# Nanobody variants against 3-isopropylmalate dehydratase

Target, 3-isopropylmalate dehydratase (possibly one domain of it): MPVREIRGRAIPLPGNDIDTDRIIPGRFLRCVTFEGLEKHVFEDDRQQYEDHPFNQERYRGASILVVERNFGCGSSREHAPQALFRWGIRAIVGISFGEIFFSNCTAIGIPCLTLDESDAYWLLETVSHHPDEELSIDLETVTIRMGERTLRATMPEGARQQFLQGTWDSTQTLLEAGEAIDRLARRLPYIAGF

Starting nanobody (VHH): EVQLVESGGGVVQPGGSLRLSCAASGFTFAYNAGSWVRQAPGKGPEWVSSIGIVAGKTMYADSVKGRFTISRDNSKNTLYLQMNSLRPEDTALYYCAKDQGRDGTFLRSSQGTLVTVSS

The predicted pose of the binder on its target:
Amino acid sequence: MPVREIRGRAIPLPGNDIDTDRIIPGRFLRCVTFEGLEKHVFEDDRQQYEDHPFNQERYRGASILVVERNFGCGSSREHAPQALFRWGIRAIVGISFGEIFFSNCTAIGIPCLTLDESDAYWLLETVSHHPDEELSIDLETVTIRMGERTLRATMPEGARQQFLQGTWDSTQTLLEAGEAIDRLARRLPYIAGF
Amino acid sequence: EVQLVESGGGVVQPGGSLRLSCAASGFTFAYNAGSWVRQAPGKGPEWVSSIGIVAGKTMYADSVKGRFTISRDNSKNTLYLQMNSLRPEDTALYYCAKDQGRDGTFLRSSQGTLVTVSS
Repeated sequence: MPVREIRGRAIPLPGNDIDTDRIIPGRFLRCVTFEGLEKHVFEDDRQQYEDHPFNQERYRGASILVVERNFGCGSSREHAPQALFRWGIRAIVGISFGEIFFSNCTAIGIPCLTLDESDAYWLLETVSHHPDEELSIDLETVTIRMGERTLRATMPEGARQQFLQGTWDSTQTLLEAGEAIDRLARRLPYIAGF
Repeated sequence: EVQLVESGGGVVQPGGSLRLSCAASGFTFAYNAGSWVRQAPGKGPEWVSSIGIVAGKTMYADSVKGRFTISRDNSKNTLYLQMNSLRPEDTALYYCAKDQGRDGTFLRSSQGTLVTVSS
């Protein structure tokens, strides 16, 4: 499925080096499926800090996560991006990302965009004061718009093309091909008779 | 419950310095902007300074810019206001405040800490 534009409210999460164990505690990695994983996103931080952004009502329904440096660092499995996706996150904007985390986000359709430091700080503060304001992320121009302000971001060209062309989702592509083959097979008498 | 407890006020001569502290409980300055507000006798509240959720993002009223410095220590969940080159017009009851997510709205303690600048 192509991803060209993401629109939504944002949730700010300040702090550098938020590793994958903070995003989803390691004790939840034993799950056979990802169902219910969103209940545990940032679980330890949220229990420690009642006012963690993911606990604040004013950010409920936000789909764009704004972070600082090295988000998703540490050892990584797709559980951390999956937990974020199931919580409602559809894009992440920050200063930098852990390399494996970035790749895992791409693989499940979450674009990660990089802002320089001053723009990232401006965005973090602005979202915290205006949580109801919508952001618009355009992957064709690699820009983020909030009100009249437009920020220029970056992302690796390979990942950008995967989103624009829909090639990030290899599982959905196989399912769509399988359904077309099945439809054709039902119309061919000798195949249906086998 | 949210609580804010100010301290560090006192009487100083013009040109002196004071450091105000604000200990918070029930929320954290790591995820919430913090502010200092003051109220001089017979006047309405005046915003003094704010620090954002990004530690280096600070703002100051023109009347205190260059003389006051806001900071915080997230490990102690404490907001600070370093006040230098104090003037008689800085005399006021100083409150720390938590931004309530709307422009111009604050949650502050009822106490505050009194700063008196007189010769």

The site had two sides, with the target's Pro12 and Pro14 between them. On one, the target's Tyr49, Asp51, His52 and Pro53 met binder residues Thr28, Tyr31 and Asn32. On the other, a target helix carrying Tyr121, Leu124, Glu125 and Ser128 met binder residues Ile53, Val54 and Lys57. Numbering is sequential along each chain and follows no antibody scheme.

Each variant was made from, and compared with, the best design so far, called the template. All structures and effects described here were predicted by a model, and none was checked by experiment.

## Tyr31Ile

Isoleucine replaced the binder's Tyr31, which lay against the target's Pro14, Tyr49, His52 and Pro53. The variant was expected to be a much weaker binder and was dropped. It could not be placed on the target with confidence, so there were no new contacts to interpret. A short, branched side chain probably could not cover the surface that the ring had.

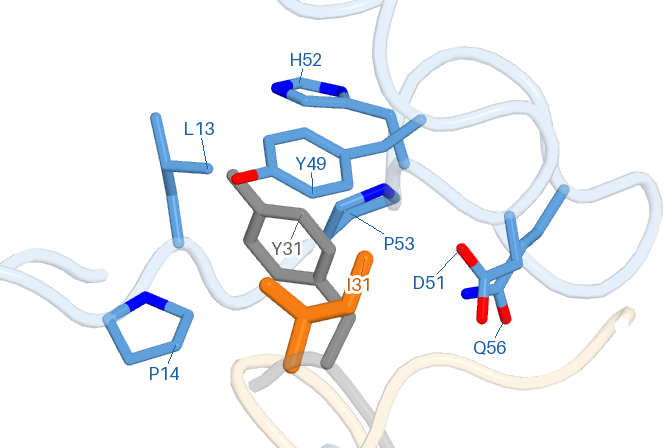
Tyr31Ile, with the old side chain in gray, the new one in orange, and target residues including Pro14, Tyr49, His52 and Pro53 in blue. These views use one predicted model apiece and draw its polar contacts as dashes; the text counts only contacts that most of the models share.

## Gly56Glu

The binder's Gly56, which had no lasting contact with the target, became glutamate. A stronger binder was expected, and this became the template. Glu56 and its neighbour Lys57 both gained contact with the target's Tyr121, while Ile53 lost its contact with target Ser128. The added packing may have outweighed the cost of bringing a negative charge near the target's Glu68.

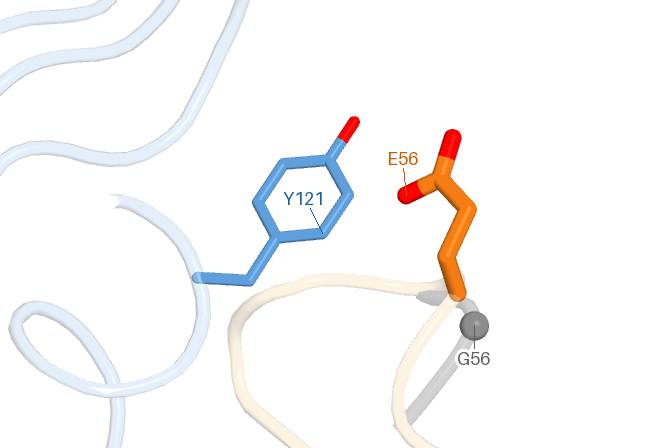
Gly56Glu beside the target's Tyr121.

## Ala30Met

Methionine replaced the binder's Ala30, which only grazed the target's Pro14. Expected binding was about the same, so the template kept alanine. Met30 reached the target's Tyr49, and target Asp51 gained a hydrogen bond from Thr28 and packing from Tyr31. The contacts did not explain why these additions brought no benefit.

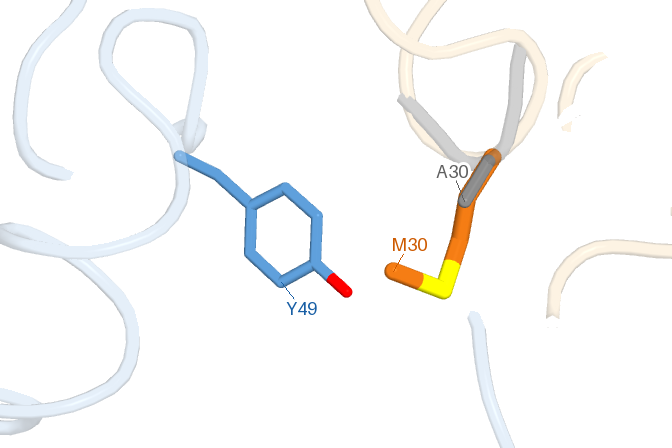
Ala30Met beside the target's Tyr49.

## Lys57Val

The binder's Lys57, resting on the target's Tyr121 and Glu125, was changed to valine. This variant was expected to be a stronger binder and took over as the template. Val57 touched the same residues. A compact, nonpolar side chain may have supplied that packing with less loss of freedom than a flexible lysine.

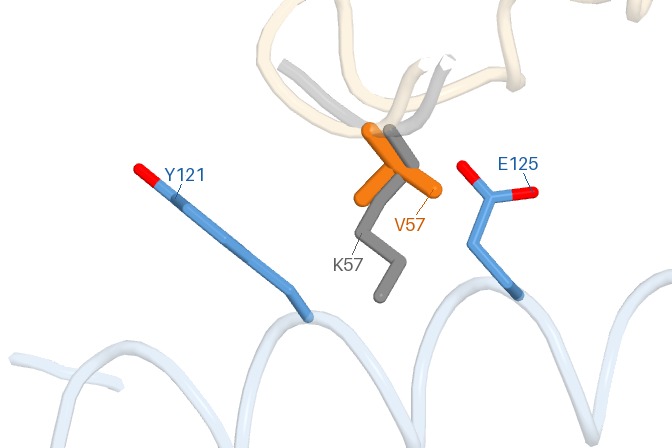
Lys57Val with the target's Tyr121 and Glu125.

## Ala30Met

The binder's Ala30, still just brushing the target's Pro14, was changed to methionine on the new template. The variant was expected to bind about as well as its parent and was not kept. Met30 again met the target's Tyr49, and Thr28 again added a hydrogen bond to target Asp51, apparently to little effect.

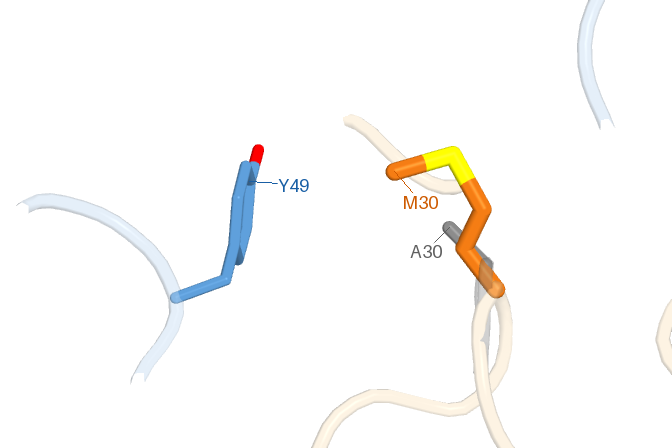
Ala30Met and the target's Tyr49.

## Ala30Met/Ala33Gly

Two binder alanines were replaced together: Ala30, at the edge of the target's Pro14, and Ala33, which had no steady partner on the target. The pair was expected to make a stronger binder, and both replacements entered the template.

Met30 lay on the target's Tyr49, Thr28 added a hydrogen bond to target Asp51, and both Thr28 and Tyr31 packed against that aspartate. Gly33 made no lasting contact. Since Met30 alone had been neutral, glycine seemed to matter, perhaps by letting the loop settle differently. Whether it needed Met30 was not tested.

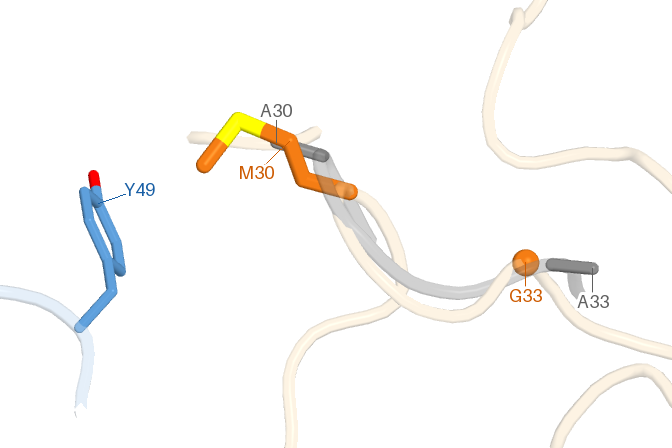
Ala30Met/Ala33Gly with the target's Tyr49.

## Thr28Lys

Lysine replaced the binder's Thr28, which touched the target's Tyr49 and Asp51 and hydrogen-bonded to the latter through both backbone and side chain. The result was expected to be a weaker binder and was set aside. Lys28 kept the packing and the backbone bond but lacked the side-chain bond. A positive charge on a long arm was apparently no substitute for a well-placed hydroxyl.

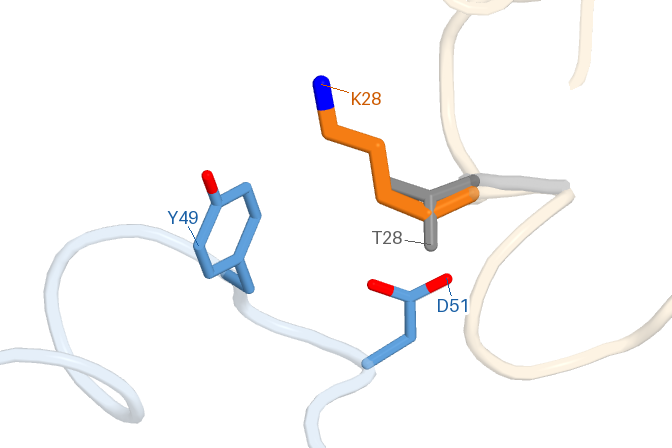
Thr28Lys with the target's Tyr49 and Asp51.

## Val54Asp

The binder's Val54 sat against the target's Tyr121, Leu124 and Glu125, with a backbone hydrogen bond to Glu125. With aspartate there, a much weaker binder was expected, and the template stood. Asp54 kept that bond and the Tyr121 contact, but traded the remaining packing for contact with the target's Glu68. The binder's Glu56 also left target Tyr121. Lost nonpolar contact and repulsion from Glu68 probably both contributed.

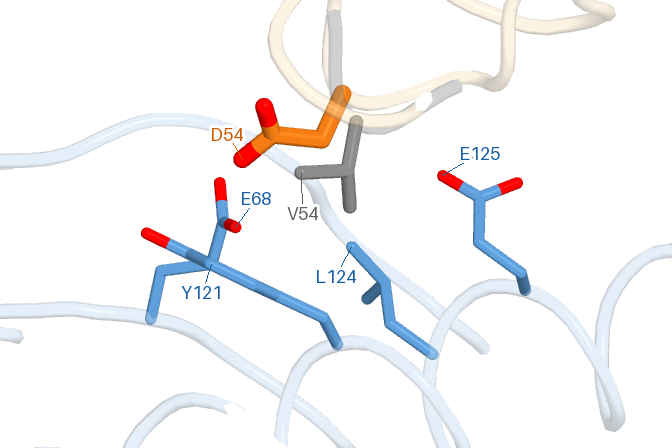
Val54Asp among the target's Glu68, Tyr121, Leu124 and Glu125.

## Val54Asn

The same valine, seated on the target's Tyr121, Leu124 and Glu125, next became asparagine. This too was expected to be a far weaker binder and was discarded. Asn54 hydrogen-bonded to the target's Glu68 but no longer packed against Leu124 or Glu125. Because asparagine is neutral, the result suggested that losing the nonpolar fit was costly even without charge repulsion.

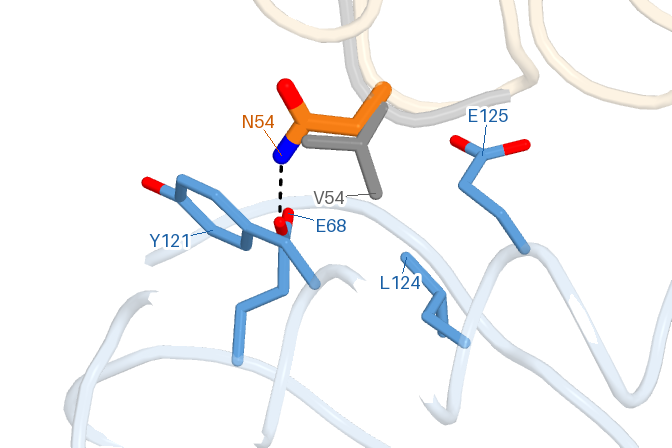
Val54Asn among the target's Glu68, Tyr121, Leu124 and Glu125.

## Tyr31Ile

Isoleucine was tried again in place of the binder's Tyr31, which by now touched the target's Asp51 as well as Pro14, Tyr49, His52 and Pro53. Predicted binding fell sharply, and tyrosine stayed. Ile31 did not reach Pro14 or His52, and the binder's Met30 came away from target Tyr49. The broad ring seemed necessary to span this patch.

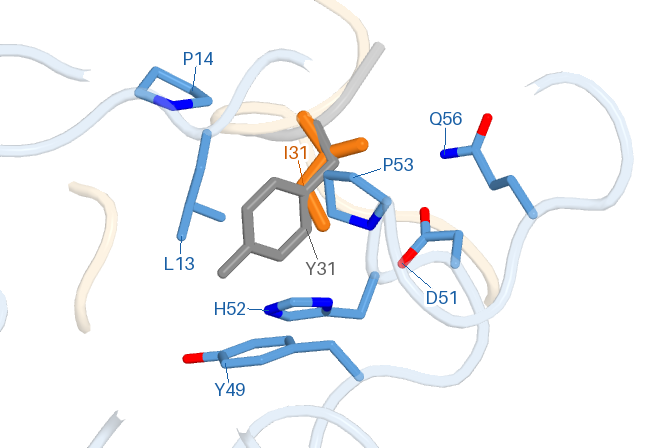
Tyr31Ile with target residues including Pro14, Tyr49, Asp51, His52 and Pro53.

## Phe27Gly/Gly52Arg

This variant changed the binder's Phe27, which skimmed the target's Asp51, and Gly52, which skimmed the target's Glu125. It was expected to be a much weaker binder, and neither replacement was kept.

Arg52 lay against target Glu125 and hydrogen-bonded to His129, and the binder's N-terminus engaged target Glu50. Gly27 made only glancing contact, while Thr28 lost its packing and side-chain bond to target Asp51 and Met30 left target Tyr49. Removing the phenylalanine may have unsettled that loop, but the two effects could not be separated.

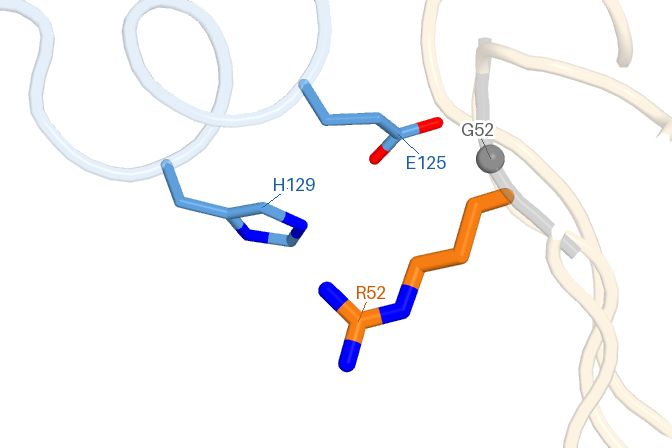
Gly52Arg with the target's Glu125 and His129.

## Ile53Thr

Threonine replaced the binder's Ile53, which in this template nestled among the target's Pro12, Pro14, Leu124 and Ser128 and bonded through its backbone to Glu125. The expectation was a far weaker binder, so isoleucine remained. Thr53 kept the backbone bond and added a side-chain hydrogen bond to Glu125, but lost the packing. It was probably too small and polar for this largely nonpolar surface.

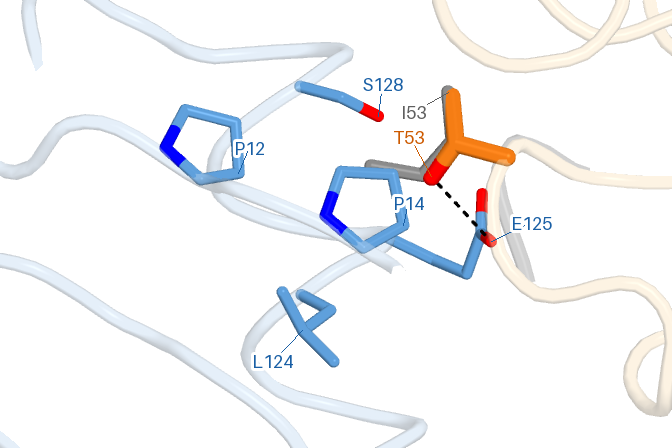
Ile53Thr with the target's Pro12, Pro14, Leu124, Glu125 and Ser128.

## Val54Leu

The binder's Val54, in contact with the target's Tyr121, Leu124 and Glu125, was enlarged to leucine. The variant was expected to bind much more weakly and was dropped. Leu54 kept all of valine's contacts and also reached target Glu68, yet the binder's Thr28 and Tyr31 stopped packing against target Asp51. The extra bulk may have disturbed how the nanobody sat, implying that size and shape mattered here alongside nonpolar character.

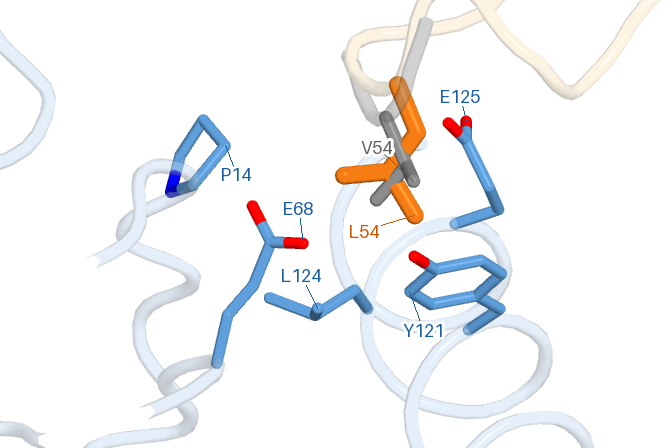
Val54Leu with the target's Pro14, Glu68, Tyr121, Leu124 and Glu125.

## Gly101Tyr

Tyrosine replaced the binder's Gly101, which scarcely reached the target's His129. Neither a stronger nor a weaker binder was expected, and the template was unchanged. Tyr101 leaned on His129, and the binder's Asp99 no longer lay near the like-charged target Glu125. This peripheral contact seemed to add little.

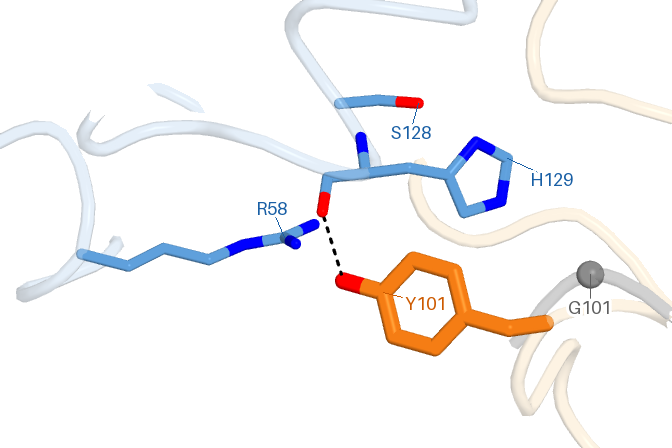
Gly101Tyr with the target's Arg58, Ser128 and His129.

## Ile53Asn

The binder's Ile53, lying on the target's Pro12, Pro14, Leu124 and Ser128, became asparagine. A much weaker binder was expected, and the replacement was rejected. Asn53 kept the backbone bond to target Glu125 and gained a hydrogen bond to Ser128, but packed only against Pro14. As with threonine, a new polar bond apparently could not repay the lost nonpolar contact.

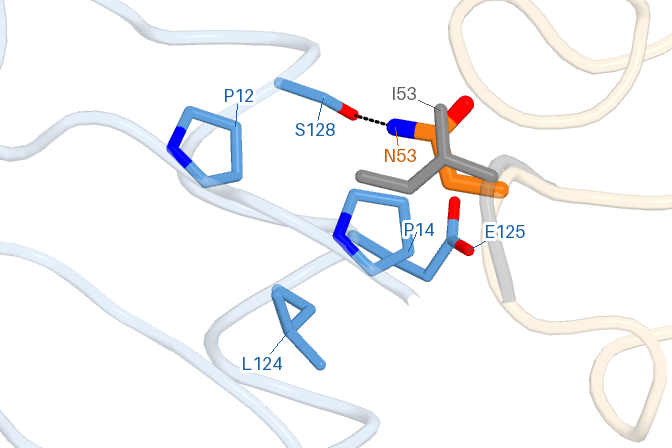
Ile53Asn with the target's Pro12, Pro14, Leu124, Glu125 and Ser128.

## Thr28Tyr/Met30Phe

Aromatic residues replaced the binder's Thr28, which touched the target's Tyr49 and bonded to Asp51, and Met30, which also touched Tyr49. Together they were expected to give a weaker binder and were not carried forward.

Tyr28 kept the packing and backbone bond but lost the side-chain bond to Asp51. Phe30 turned toward the target's Pro14 and Gly15, and the binder's Asn32 gained a hydrogen bond to target Gln56. The missing bond echoed Thr28Lys, though either replacement could have been responsible.

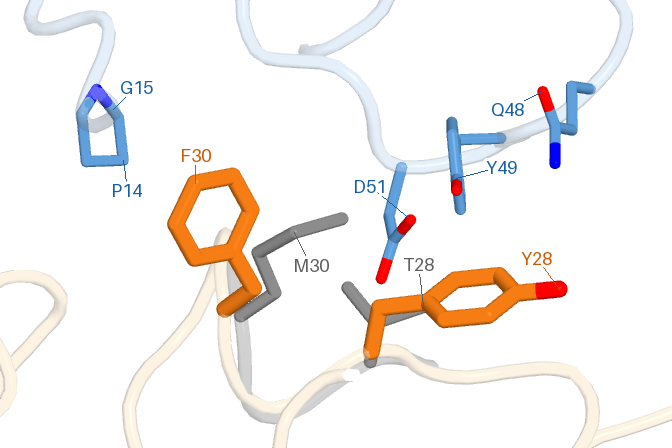
Thr28Tyr/Met30Phe with the target's Pro14, Gly15, Gln48, Tyr49 and Asp51.

## Tyr31Leu/Asn32Asp

The binder's Tyr31, spread over the target's Pro14, Tyr49, Asp51, His52 and Pro53, became leucine, and its Asn32, hydrogen-bonded to Asp51, became aspartate. This variant was expected to be a weaker binder, leaving the template in place.

The nanobody shifted on the target. Leu31 touched Pro14 and Pro53 and made a backbone bond to Asp51, while Thr28 exchanged its hold on Asp51 for a backbone bond with target Glu50. Asp32 sat close to Asp51, so repulsion was a plausible cause, as was the loss of the ring.

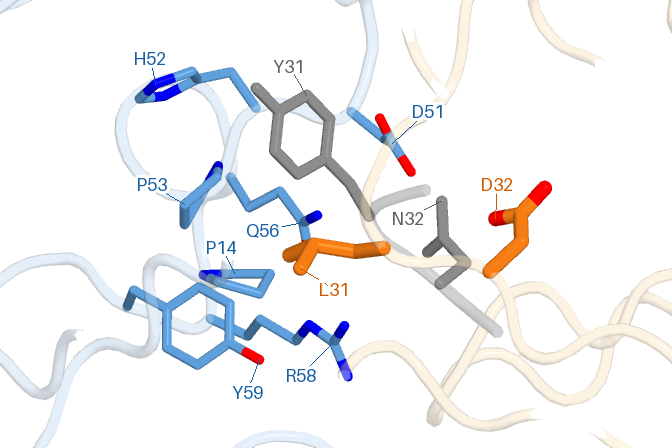
Tyr31Leu/Asn32Asp with target residues including Pro14, Asp51, His52 and Pro53.

## Gly56Glu/Lys57Val/Ala30Met/Ala33Gly

The best design overall was the last template, carrying these four replacements. It was expected to be a much stronger binder than the starting nanobody, and its interface was modelled with confidence.

Final sequence: EVQLVESGGGVVQPGGSLRLSCAASGFTFMYNGGSWVRQAPGKGPEWVSSIGIVAEVTMYADSVKGRFTISRDNSKNTLYLQMNSLRPEDTALYYCAKDQGRDGTFLRSSQGTLVTVSS

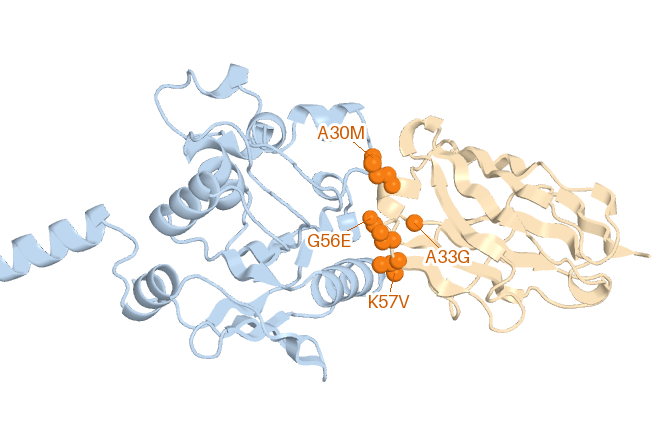
The final complex, with the target in pale blue, the binder in pale orange, and side chains that differ from the start as orange spheres.

## What this target wants from a binder

The predictions favored closely fitted packing at binder positions 31, 53 and 54. Tyrosine at 31 spanned the target's Pro14 and the stretch from Tyr49 to Pro53, which isoleucine did not. Isoleucine at 53 covered the target's Pro12, Pro14 and Leu124. Position 54 suited the small, nonpolar valine, with even leucine faring far worse. The backbone at both 53 and 54 bonded to target Glu125.

Around this core, the models favored short hydrogen-bond donors facing the target's Asp51, namely Thr28 and, less certainly, Asn32. They also favored Glu56 and Val57 against target Tyr121, and Met30 when accompanied by Gly33.

The predictions argued against polar side chains at 53 or 54, against giving up the ring at 31 or the threonine at 28, and tentatively against an acid beside target Asp51. Reaching toward the target's His129 brought no predicted gain in either variant that did so, and new hydrogen bonds did not make up for lost packing in the core.